# A minibinder for a Chromatiales nucleotidyltransferase domain protein

The target is a polymerase beta nucleotidyltransferase domain-containing protein from Chromatiales.

Target sequence: MDHKTLLDTLKQAISGLRAVYLFGSQARADATRKSDIDIAILADRPLATVERYDLAQTLAAALNRDVDLLDLRTASTVMRMQVIGSGQCLYRCGEKEVGIFEDFVFADYTRLNEERAGILADIRERGTIHGR

Starting binder: MSKSEKKRIYRRLKRRFKPLIERLKEKVRRYIDDDDDDDDDDGDDLSRLLKFVNKAFDDYFNYDYDFNFGFDINDEYLDELYEFIQELEDFLDN

Structure prediction before any mutation:
């Protein structure tokens, strides 16, 4: 895959682009020539839904492959963690800003896991939520 | 499991999760409206569960993007989500 074309297109389209990640099958090296490209971006502001869709279509035309584009500003905590924890970072601009965002994602994911475990334990141990 | 199978599973899980939130909201509302109940533990536990379930929807799903869901999510996260939905369904069904 042509990383230069990808990054040039993203930098031109997105003001304040801070990071670009490749994730999914492309990041795991089990991709085929026909595999979709999963791309995540971090920018200073979230992209509007239509803008993100239109940009994904622009990238797909430029790369001649289907593209799924994730905006880390609006992504779920689990998807953020998957991208940052398992993805390949292709571009970083402003290491402090990117590092702060990545640290926040890790903390949020840890809290999600702790809260889920606590609630499930309460349900199993007490049965109080059942109203018995 | 293929990316297409994961997309299908993820969408199905999202469709199962949304109604569970509404069922839990109604259960909490009915419990709170019955305000001469001296057992505050049940009301507090239900409110805490509802608060977490509302936040968890955002934590597991991109709420604003039905048509943009297609990402290759890791199997372990799908398994975690599936187990949580099962636990919540079992609670609401009993």
């Amino acid at each position: 895959m042509d990383h230069k074309t990808l990054l040039d297109t993203l930098k031109q389209a997105i003001s304040g682009l801070r990071a670009v990640y490749l994730f999914g099958s492309q990041a795991r090296a089990d991709a085929t020539r026909k595999s979709d490209i999963d791309i995540a971006i971090l920018a200073d502001r979230p992209l509007a839904t239509v803008e993100r869709y239109d940009l994904a279509q622009t990238l797909a035309a430029a790369l001649n492959r289907d593209v799924d584009l994730l905006d880390l500003r609006t992504a779920s905590t689990v998807m953020r963690m998957q991208v940052i924890g398992s993805g390949q970072c292709l571009y970083r601009c402003g290491e402090k800003e990117v590092g702060i965002f990545e640290d926040f994602v890790f903390a949020d994911y840890t809290r999600l896991n702790e809260e889920r475990a606590g609630i499930l334990a309460d349900i199993r141990e007490r049965g109080t939520i059942h109203g018995r | 499991m293929s990316k297409s199978e994961k997309k299908r599973i993820y969408r199905r899980l999202k469709r199962r999760f949304k109604p569970l939130i509404e069922r839990l909201k109604e259960k909490v509302r009915r419990y709170i409206d019955d305000d001469d109940d001296d057992d505050d533990d049940d009301g507090d536990d239900l409110s805490r569960l509802l608060k977490f379930v509302n936040k968890a929807f955002d934590d597991y799903f991109n709420y604003d993007y039905d048509f943009n869901f297609g990402f290759d999510i890791n199997d372990e996260y799908l398994d975690e989500l599936y187990e949580f939905i099962q636990e919540l369904e079992d609670f609401l069904d009993n």

All structures and binding effects described here are predicted; none is measured.

## The binder's first helix and loop

The first variant is Lys3→Glu/Tyr65→Ala. Binder Lys3 forms salt bridges with target Asp36, Asp38 and Asp68, while Tyr65 lies against target Arg52 and hydrogen-bonds to it. For this binder, the pair is predicted to hinder binding, so the starting design remains the current lead. No reliable complex emerges, but glutamate would probably repel the aspartates, and alanine cannot replace tyrosine's ring or hydroxyl.

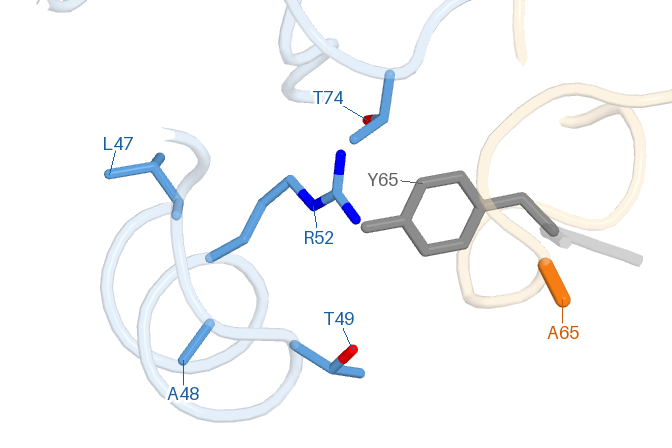
Tyr65→Ala near target Arg52 and Thr74, with the old side chain gray, the new one orange and target residues blue. The close-ups each come from a single predicted structure, whose polar contacts are dashed; the text follows the consensus of the predictions, so the two can differ.

Phe61→Thr/Asn74→Ser alters the loop, where Phe61 grazes target Ser76 and Asn74 rests on target Gln82, hydrogen-bonding through its backbone. Predicted binding deteriorates sharply versus the current lead. The variant's placement is uncertain. Serine could keep a backbone bond, so a change in loop shape is one possible cause.

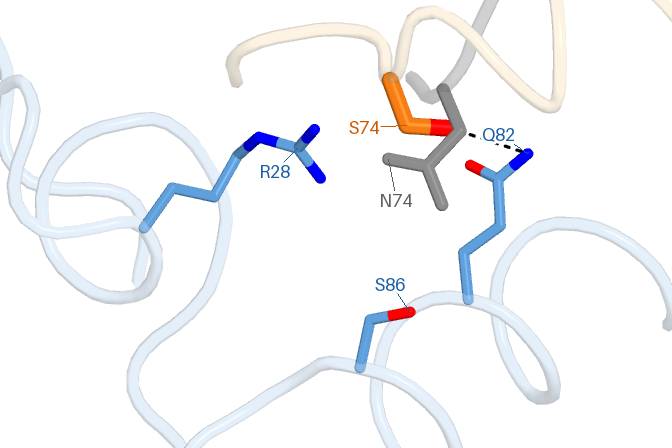
Asn74→Ser beside target Arg28, Gln82 and Ser86.

## The target's helical face

In Tyr60→Phe/Tyr77→Ile, the original Tyr60 contacts target Val78 and Leu112 and hydrogen-bonds to Arg116; Tyr77 covers target Val78, Gln82 and Tyr109. The variant is expected to fall short of the current lead. It has no dependable binding geometry. Both substitutions remove a hydroxyl, which may matter on this partly polar surface.

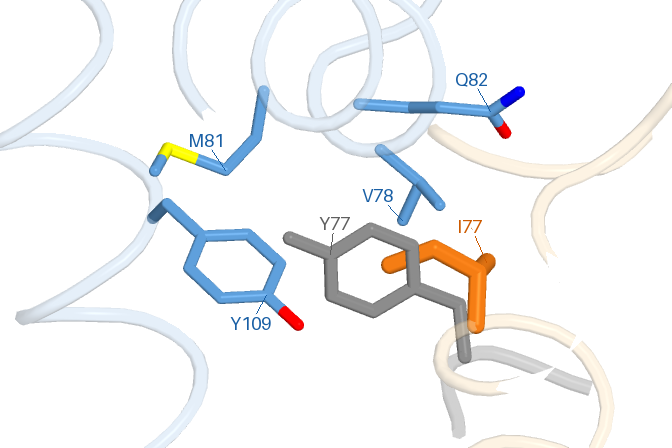
Tyr77→Ile among target Val78, Gln82 and Tyr109.

Lys55→Glu/Phe84→Arg replaces a lysine near the like-charged target Arg111 and a ring lying on target Arg116 and Leu120. Modelled binding suffers greatly, and the binder finds no clear seat. Glu55 should suit a nearby arginine, so suspicion falls on Arg84, which would bring positive charge to target Arg116.

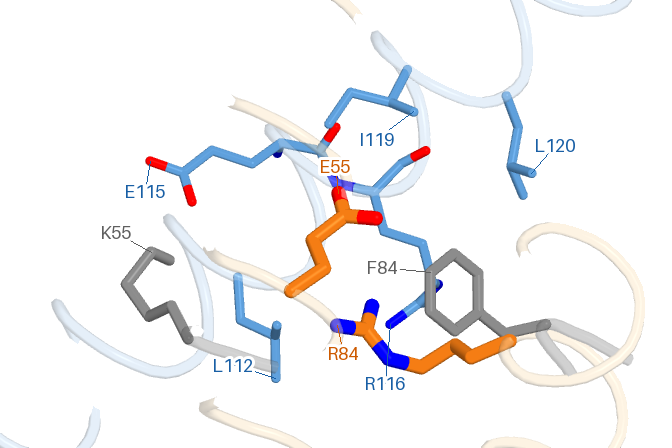
Phe84→Arg and Lys55→Glu, overlaid on the earlier design's pose, near target Glu115, Arg116 and Leu120.

## The target's polar loops and adjoining helices

Asp72→Arg/Glu87→Asp changes two acidic residues. Binder Asp72 touches target Gly24, bonds to the Ser25 backbone and pairs with Arg28; its own backbone bonds to target Gln82 and Asp38, despite the latter's like charge. Binder Glu87 leans on target Leu120. With these substitutions, computed affinity falls. No trustworthy complex results, though Arg72 might repel target Arg28 and Asp87 has less reach.

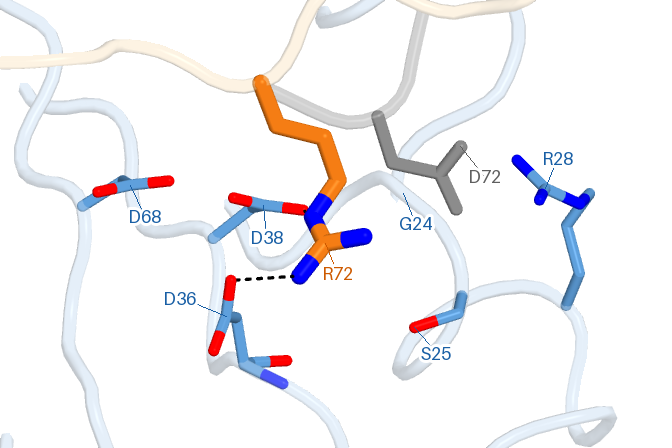
Asp72→Arg near target Ser25, Arg28 and Asp38.

Arg48→Trp/Tyr65→Gln/Asp72→Tyr replaces the binder's partners for target Asp122, Arg52 and Arg28, respectively. The combination is predicted to hinder binding severely. Its contacts cannot be assigned, but trading salt bridges for bulky rings plausibly costs both attraction and fit.

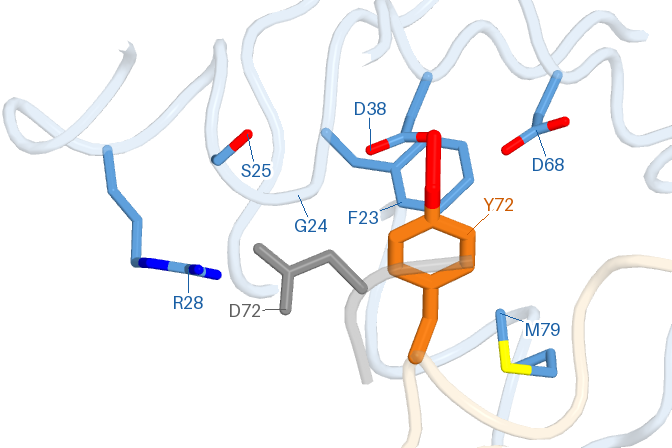
Asp72→Tyr near target Phe23, Arg28 and Asp38.

Asp58→Glu/Glu80→Met involves marginal contacts: Asp58 brushes target Ser76 and Thr77, and Glu80 skims target Tyr109, Asn113 and Arg116. Computed binding deteriorates versus the current lead. The bound arrangement is unresolved, and such faint contacts do not explain the loss.

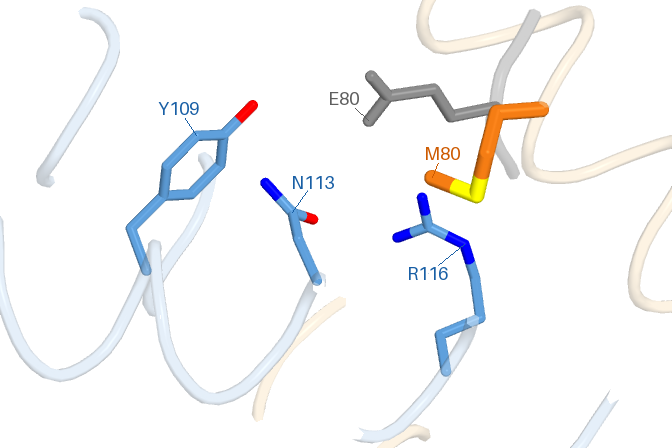
Glu80→Met beside target Tyr109, Asn113 and Arg116.

Asn74→Asp/Phe84→Asp puts acids where the binder meets target Gln82 and the Arg116–Leu120 patch. This variant is expected to fall far short of the current lead. It gives no convincing complex. Any attraction between Asp84 and target Arg116 may be too little to repay the lost ring, although position 74 could also be responsible.

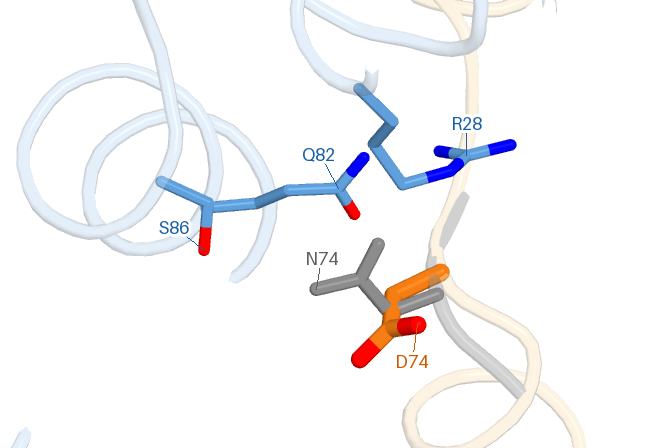
Asn74→Asp, overlaid on the earlier design's pose, near target Arg28 and Gln82.

Asp72→Asn/Tyr77→Asp neutralizes the aspartate near target Arg28 and Asp38 and replaces the ring over target Val78, Gln82 and Tyr109. Predicted binding improves, and this variant becomes the current lead.

Asn72 keeps only the backbone bond to target Gln82. Asp77 still touches target Val78 and Tyr109 and now hydrogen-bonds to the latter. Elsewhere, binder Asp45 reaches target Arg126, while binder Tyr65 loses its bond to target Arg52 and binder Phe71 leaves target Phe23. The new hydrogen bond, relief of repulsion with target Asp38, or both may outweigh these losses.

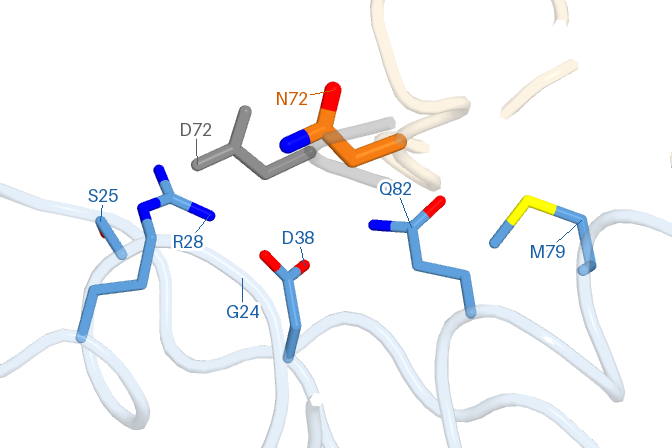
Asp72→Asn near target Arg28, Asp38 and Gln82.

## Around target Arg116 and Ile119

In the new lead, Tyr31 contacts target Arg132, and Phe84 spans target Arg116, Ile119 and Leu120. With Tyr31→Asp/Phe84→Glu introduced, modelled affinity falls steeply. The binder cannot be placed securely. Each acid would have an arginine nearby, yet charge pairing seems a poor substitute for aromatic packing at one or both sites.

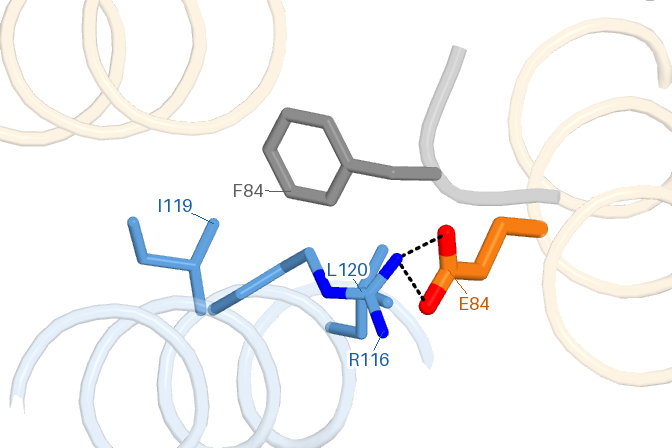
Phe84→Glu against target Arg116, Ile119 and Leu120.

Glu80→Asp/Leu88→Val shortens two side chains. Glu80 now lies along target Arg116 in a salt bridge, whereas Leu88 has no persistent target contact. The pair is predicted to hinder binding greatly, leaving no well-defined complex. Both replacements favor helices less than the originals, so the binder's third helix may be weakened.

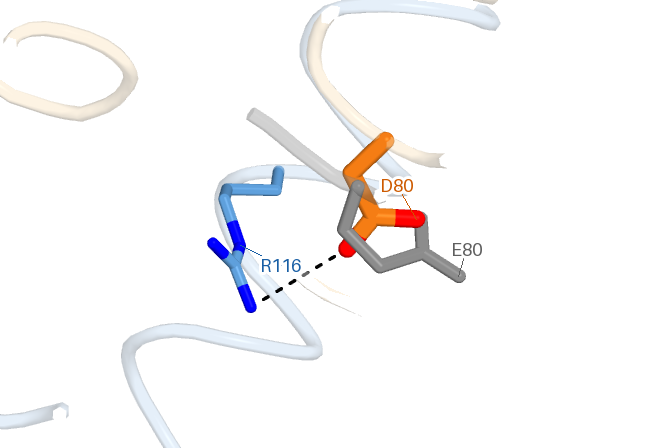
Glu80→Asp beside target Arg116.

In Phe52→Asn/Asp58→Val/Phe84→Pro, the original Phe52 covers target Leu112, Glu115, Arg116 and Ile119. Binder Asp58 grazes target Ser76 and Thr77, and Phe84 occupies its Arg116–Leu120 patch on the target. Expected binding deteriorates markedly versus the current lead. No settled geometry appears. Proline removes an aromatic contact and could also distort the helix, though its share cannot be separated.

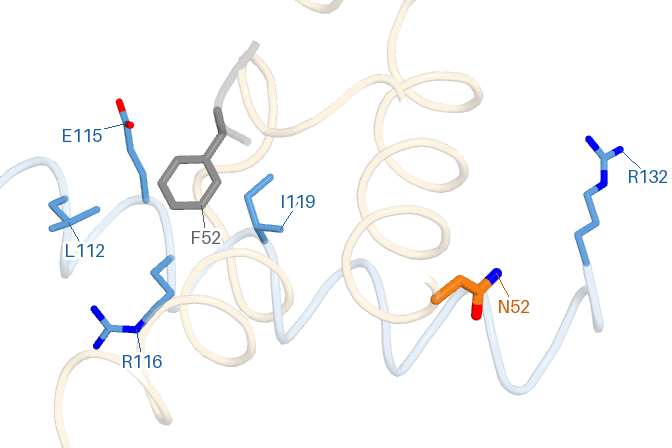
Phe52→Asn, overlaid on the earlier design's pose, near target Leu112, Arg116 and Ile119.

Lys55→Arg/Glu80→Gln/Phe91→Met changes the residues lying against target Arg111, Arg116 and Ile123, respectively. The variant is expected to surpass the current lead, and takes its place.

Arg55 stays beside target Arg111 but adds a salt bridge to target Glu115. Gln80 remains against target Arg116 without the charge pair, Met91 keeps contact with target Ile123, and binder Glu83 settles onto target Leu120. Arginine's longer reach is a plausible contributor, but no substitution here is tested alone.

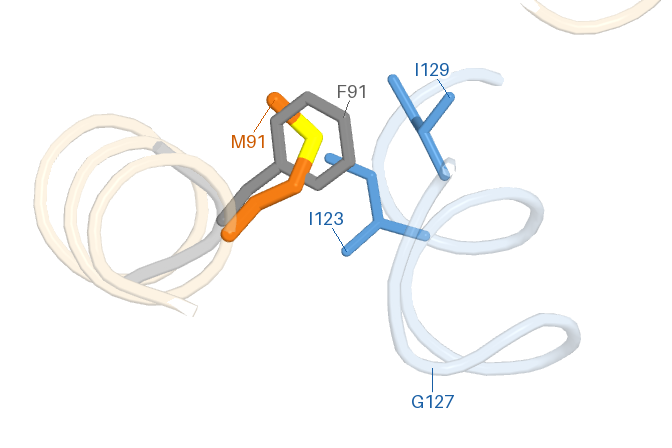
Phe91→Met near target Ile123 and Ile129.

Next comes Phe69→Trp/Asp77→Val/Glu87→Met. Phe69 scarcely meets target Asp68, Asp77 hydrogen-bonds to target Tyr109, and Glu87 touches target Leu120 while pairing with Arg124. Predicted binding suffers heavily. The new contacts are unknown, but valine and methionine cannot make those polar interactions, and tryptophan may crowd the loop.

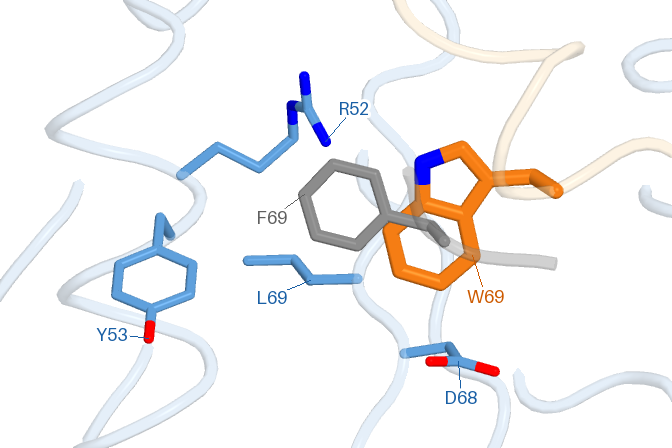
Phe69→Trp, overlaid on the earlier design's pose, near target Arg52 and Asp68.

Phe52→Gly/Gln80→Asn removes the ring over target Leu112, Glu115, Arg116 and Ile119 and shortens the amide lying on Arg116. Computed affinity rises, making this the current lead.

Gly52 only grazes target Ile119, while Asn80 still contacts target Arg116. Binder Tyr60 and Tyr65 lose hydrogen bonds to target Arg116 and Thr74, binder Ile73 leaves target Val78, and binder Asp59 approaches the like-charged target Glu115. These contacts do not explain the gain, but they suggest that the ring at 52 is dispensable.

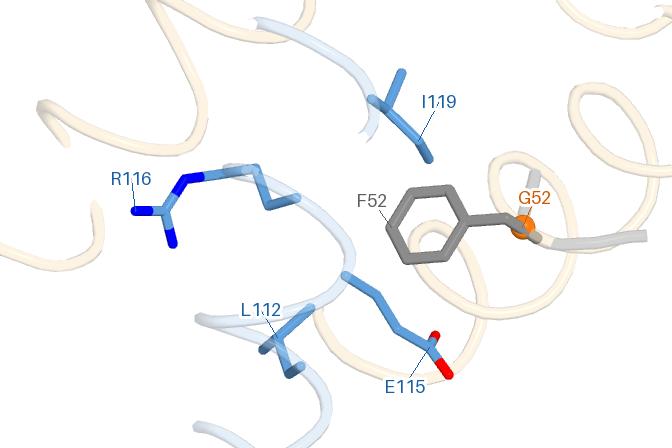
Phe52→Gly opposite target Leu112, Glu115, Arg116 and Ile119.

Leu49→Ile/Asn68→Glu/Glu87→Ala replaces a leucine on target Ile119 and Ile129, an asparagine brushing target Asp68, and the glutamate at target Leu120 and Arg124. The set is predicted to be roughly binding-neutral and is not carried forward.

Ile49 shifts to target Asp122, Glu68 pairs with target Arg52 but nears target Asp68, and Ala87 gives up the salt bridge. Binder Asn62 moves its hydrogen bond from target Ser76 to Thr74, to which binder Tyr65 also bonds. Gains and losses may cancel.

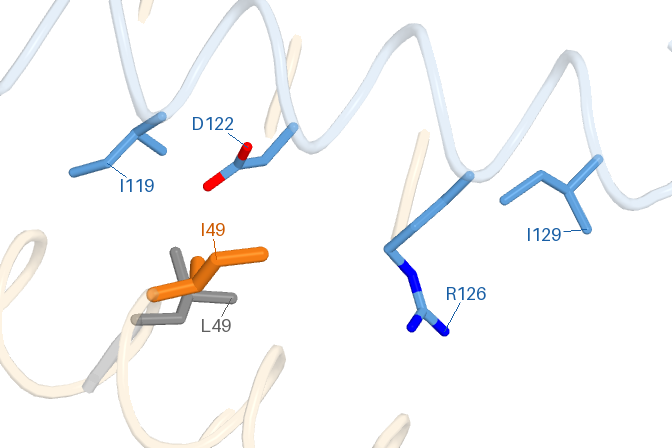
Leu49→Ile near target Ile119, Asp122 and Ile129.

In Ala56→Leu/Asn68→Glu/Asn80→Asp, the original Ala56 and Asn68 lightly touch target Leu112 and Asp68, and Asn80 rests on target Arg116. Modelled binding holds about steady versus the current lead, which is retained.

Leu56 reaches target Arg116 and Ile119, Asp80 forms a salt bridge with target Arg116, and Glu68 finds no lasting partner. Binder Asp59 nears target Asp108, a repulsion that might offset the additions. Aspartate is tolerated at 80 here, so the earlier loss with Glu80→Asp/Leu88→Val may reflect Val88 or the different background.

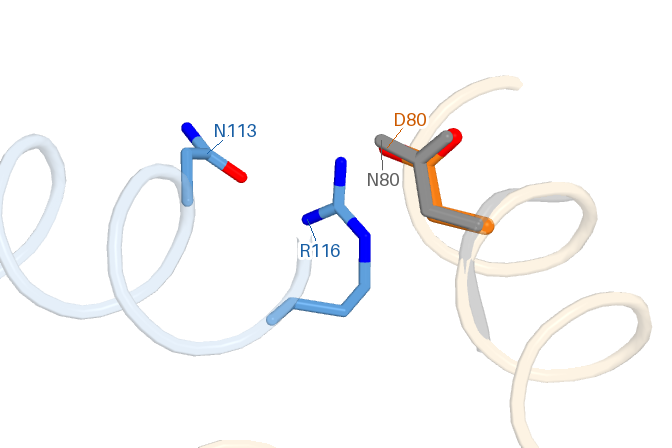
Asn80→Asp beside target Asn113 and Arg116.

## The whole interface

The best design is the lead produced by Phe52→Gly/Gln80→Asn. Relative to the start it carries Phe52→Gly/Lys55→Arg/Asp72→Asn/Tyr77→Asp/Glu80→Asn/Phe91→Met. It is predicted to bind far better, in a confidently modelled complex.

Final binder: MSKSEKKRIYRRLKRRFKPLIERLKEKVRRYIDDDDDDDDDDGDDLSRLLKGVNRAFDDYFNYDYDFNFGFNINDEDLDNLYEFIQELEDMLDN

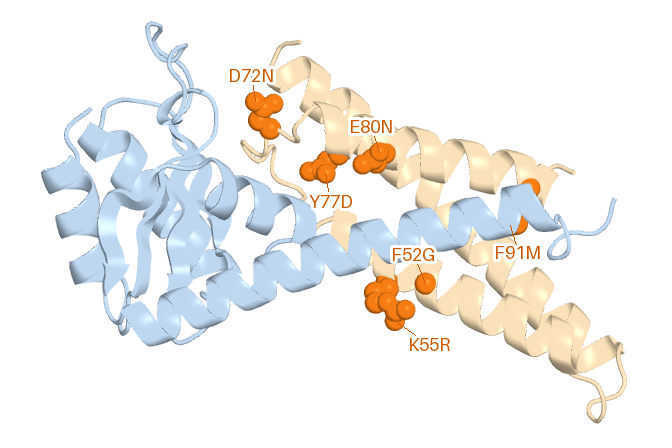
The final complex, with the target pale blue, the binder pale orange and side chains that differ from the start as orange spheres.

The predictions favor nonpolar cover for the target's Ile119, Leu120, Ile123 and Ile129, supplied by binder Leu46, Leu49, Phe84 and Met91. Phe84 has the strongest support: every charged or proline replacement accompanies a large predicted loss, though always alongside other substitutions. Binder Asp59, never varied, hydrogen-bonds to target Thr77 and Val78 and pairs with Arg111, while binder Tyr60 covers target Val78 and Leu112.

Around these contacts, the favored binder has arginine at 55 for target Glu115, aspartate at 77 for target Tyr109, and asparagines at 72 and 74 whose backbones bond to target Gln82. Binder Lys3 is best kept positive for target Asp36. A neutral amide suffices at 80, and 52 needs no ring. The predictions argue against bulky residues at 72, branched nonpolar ones at 77, replacing Asn74, and exchanging Phe84 for an acid merely because an arginine lies nearby.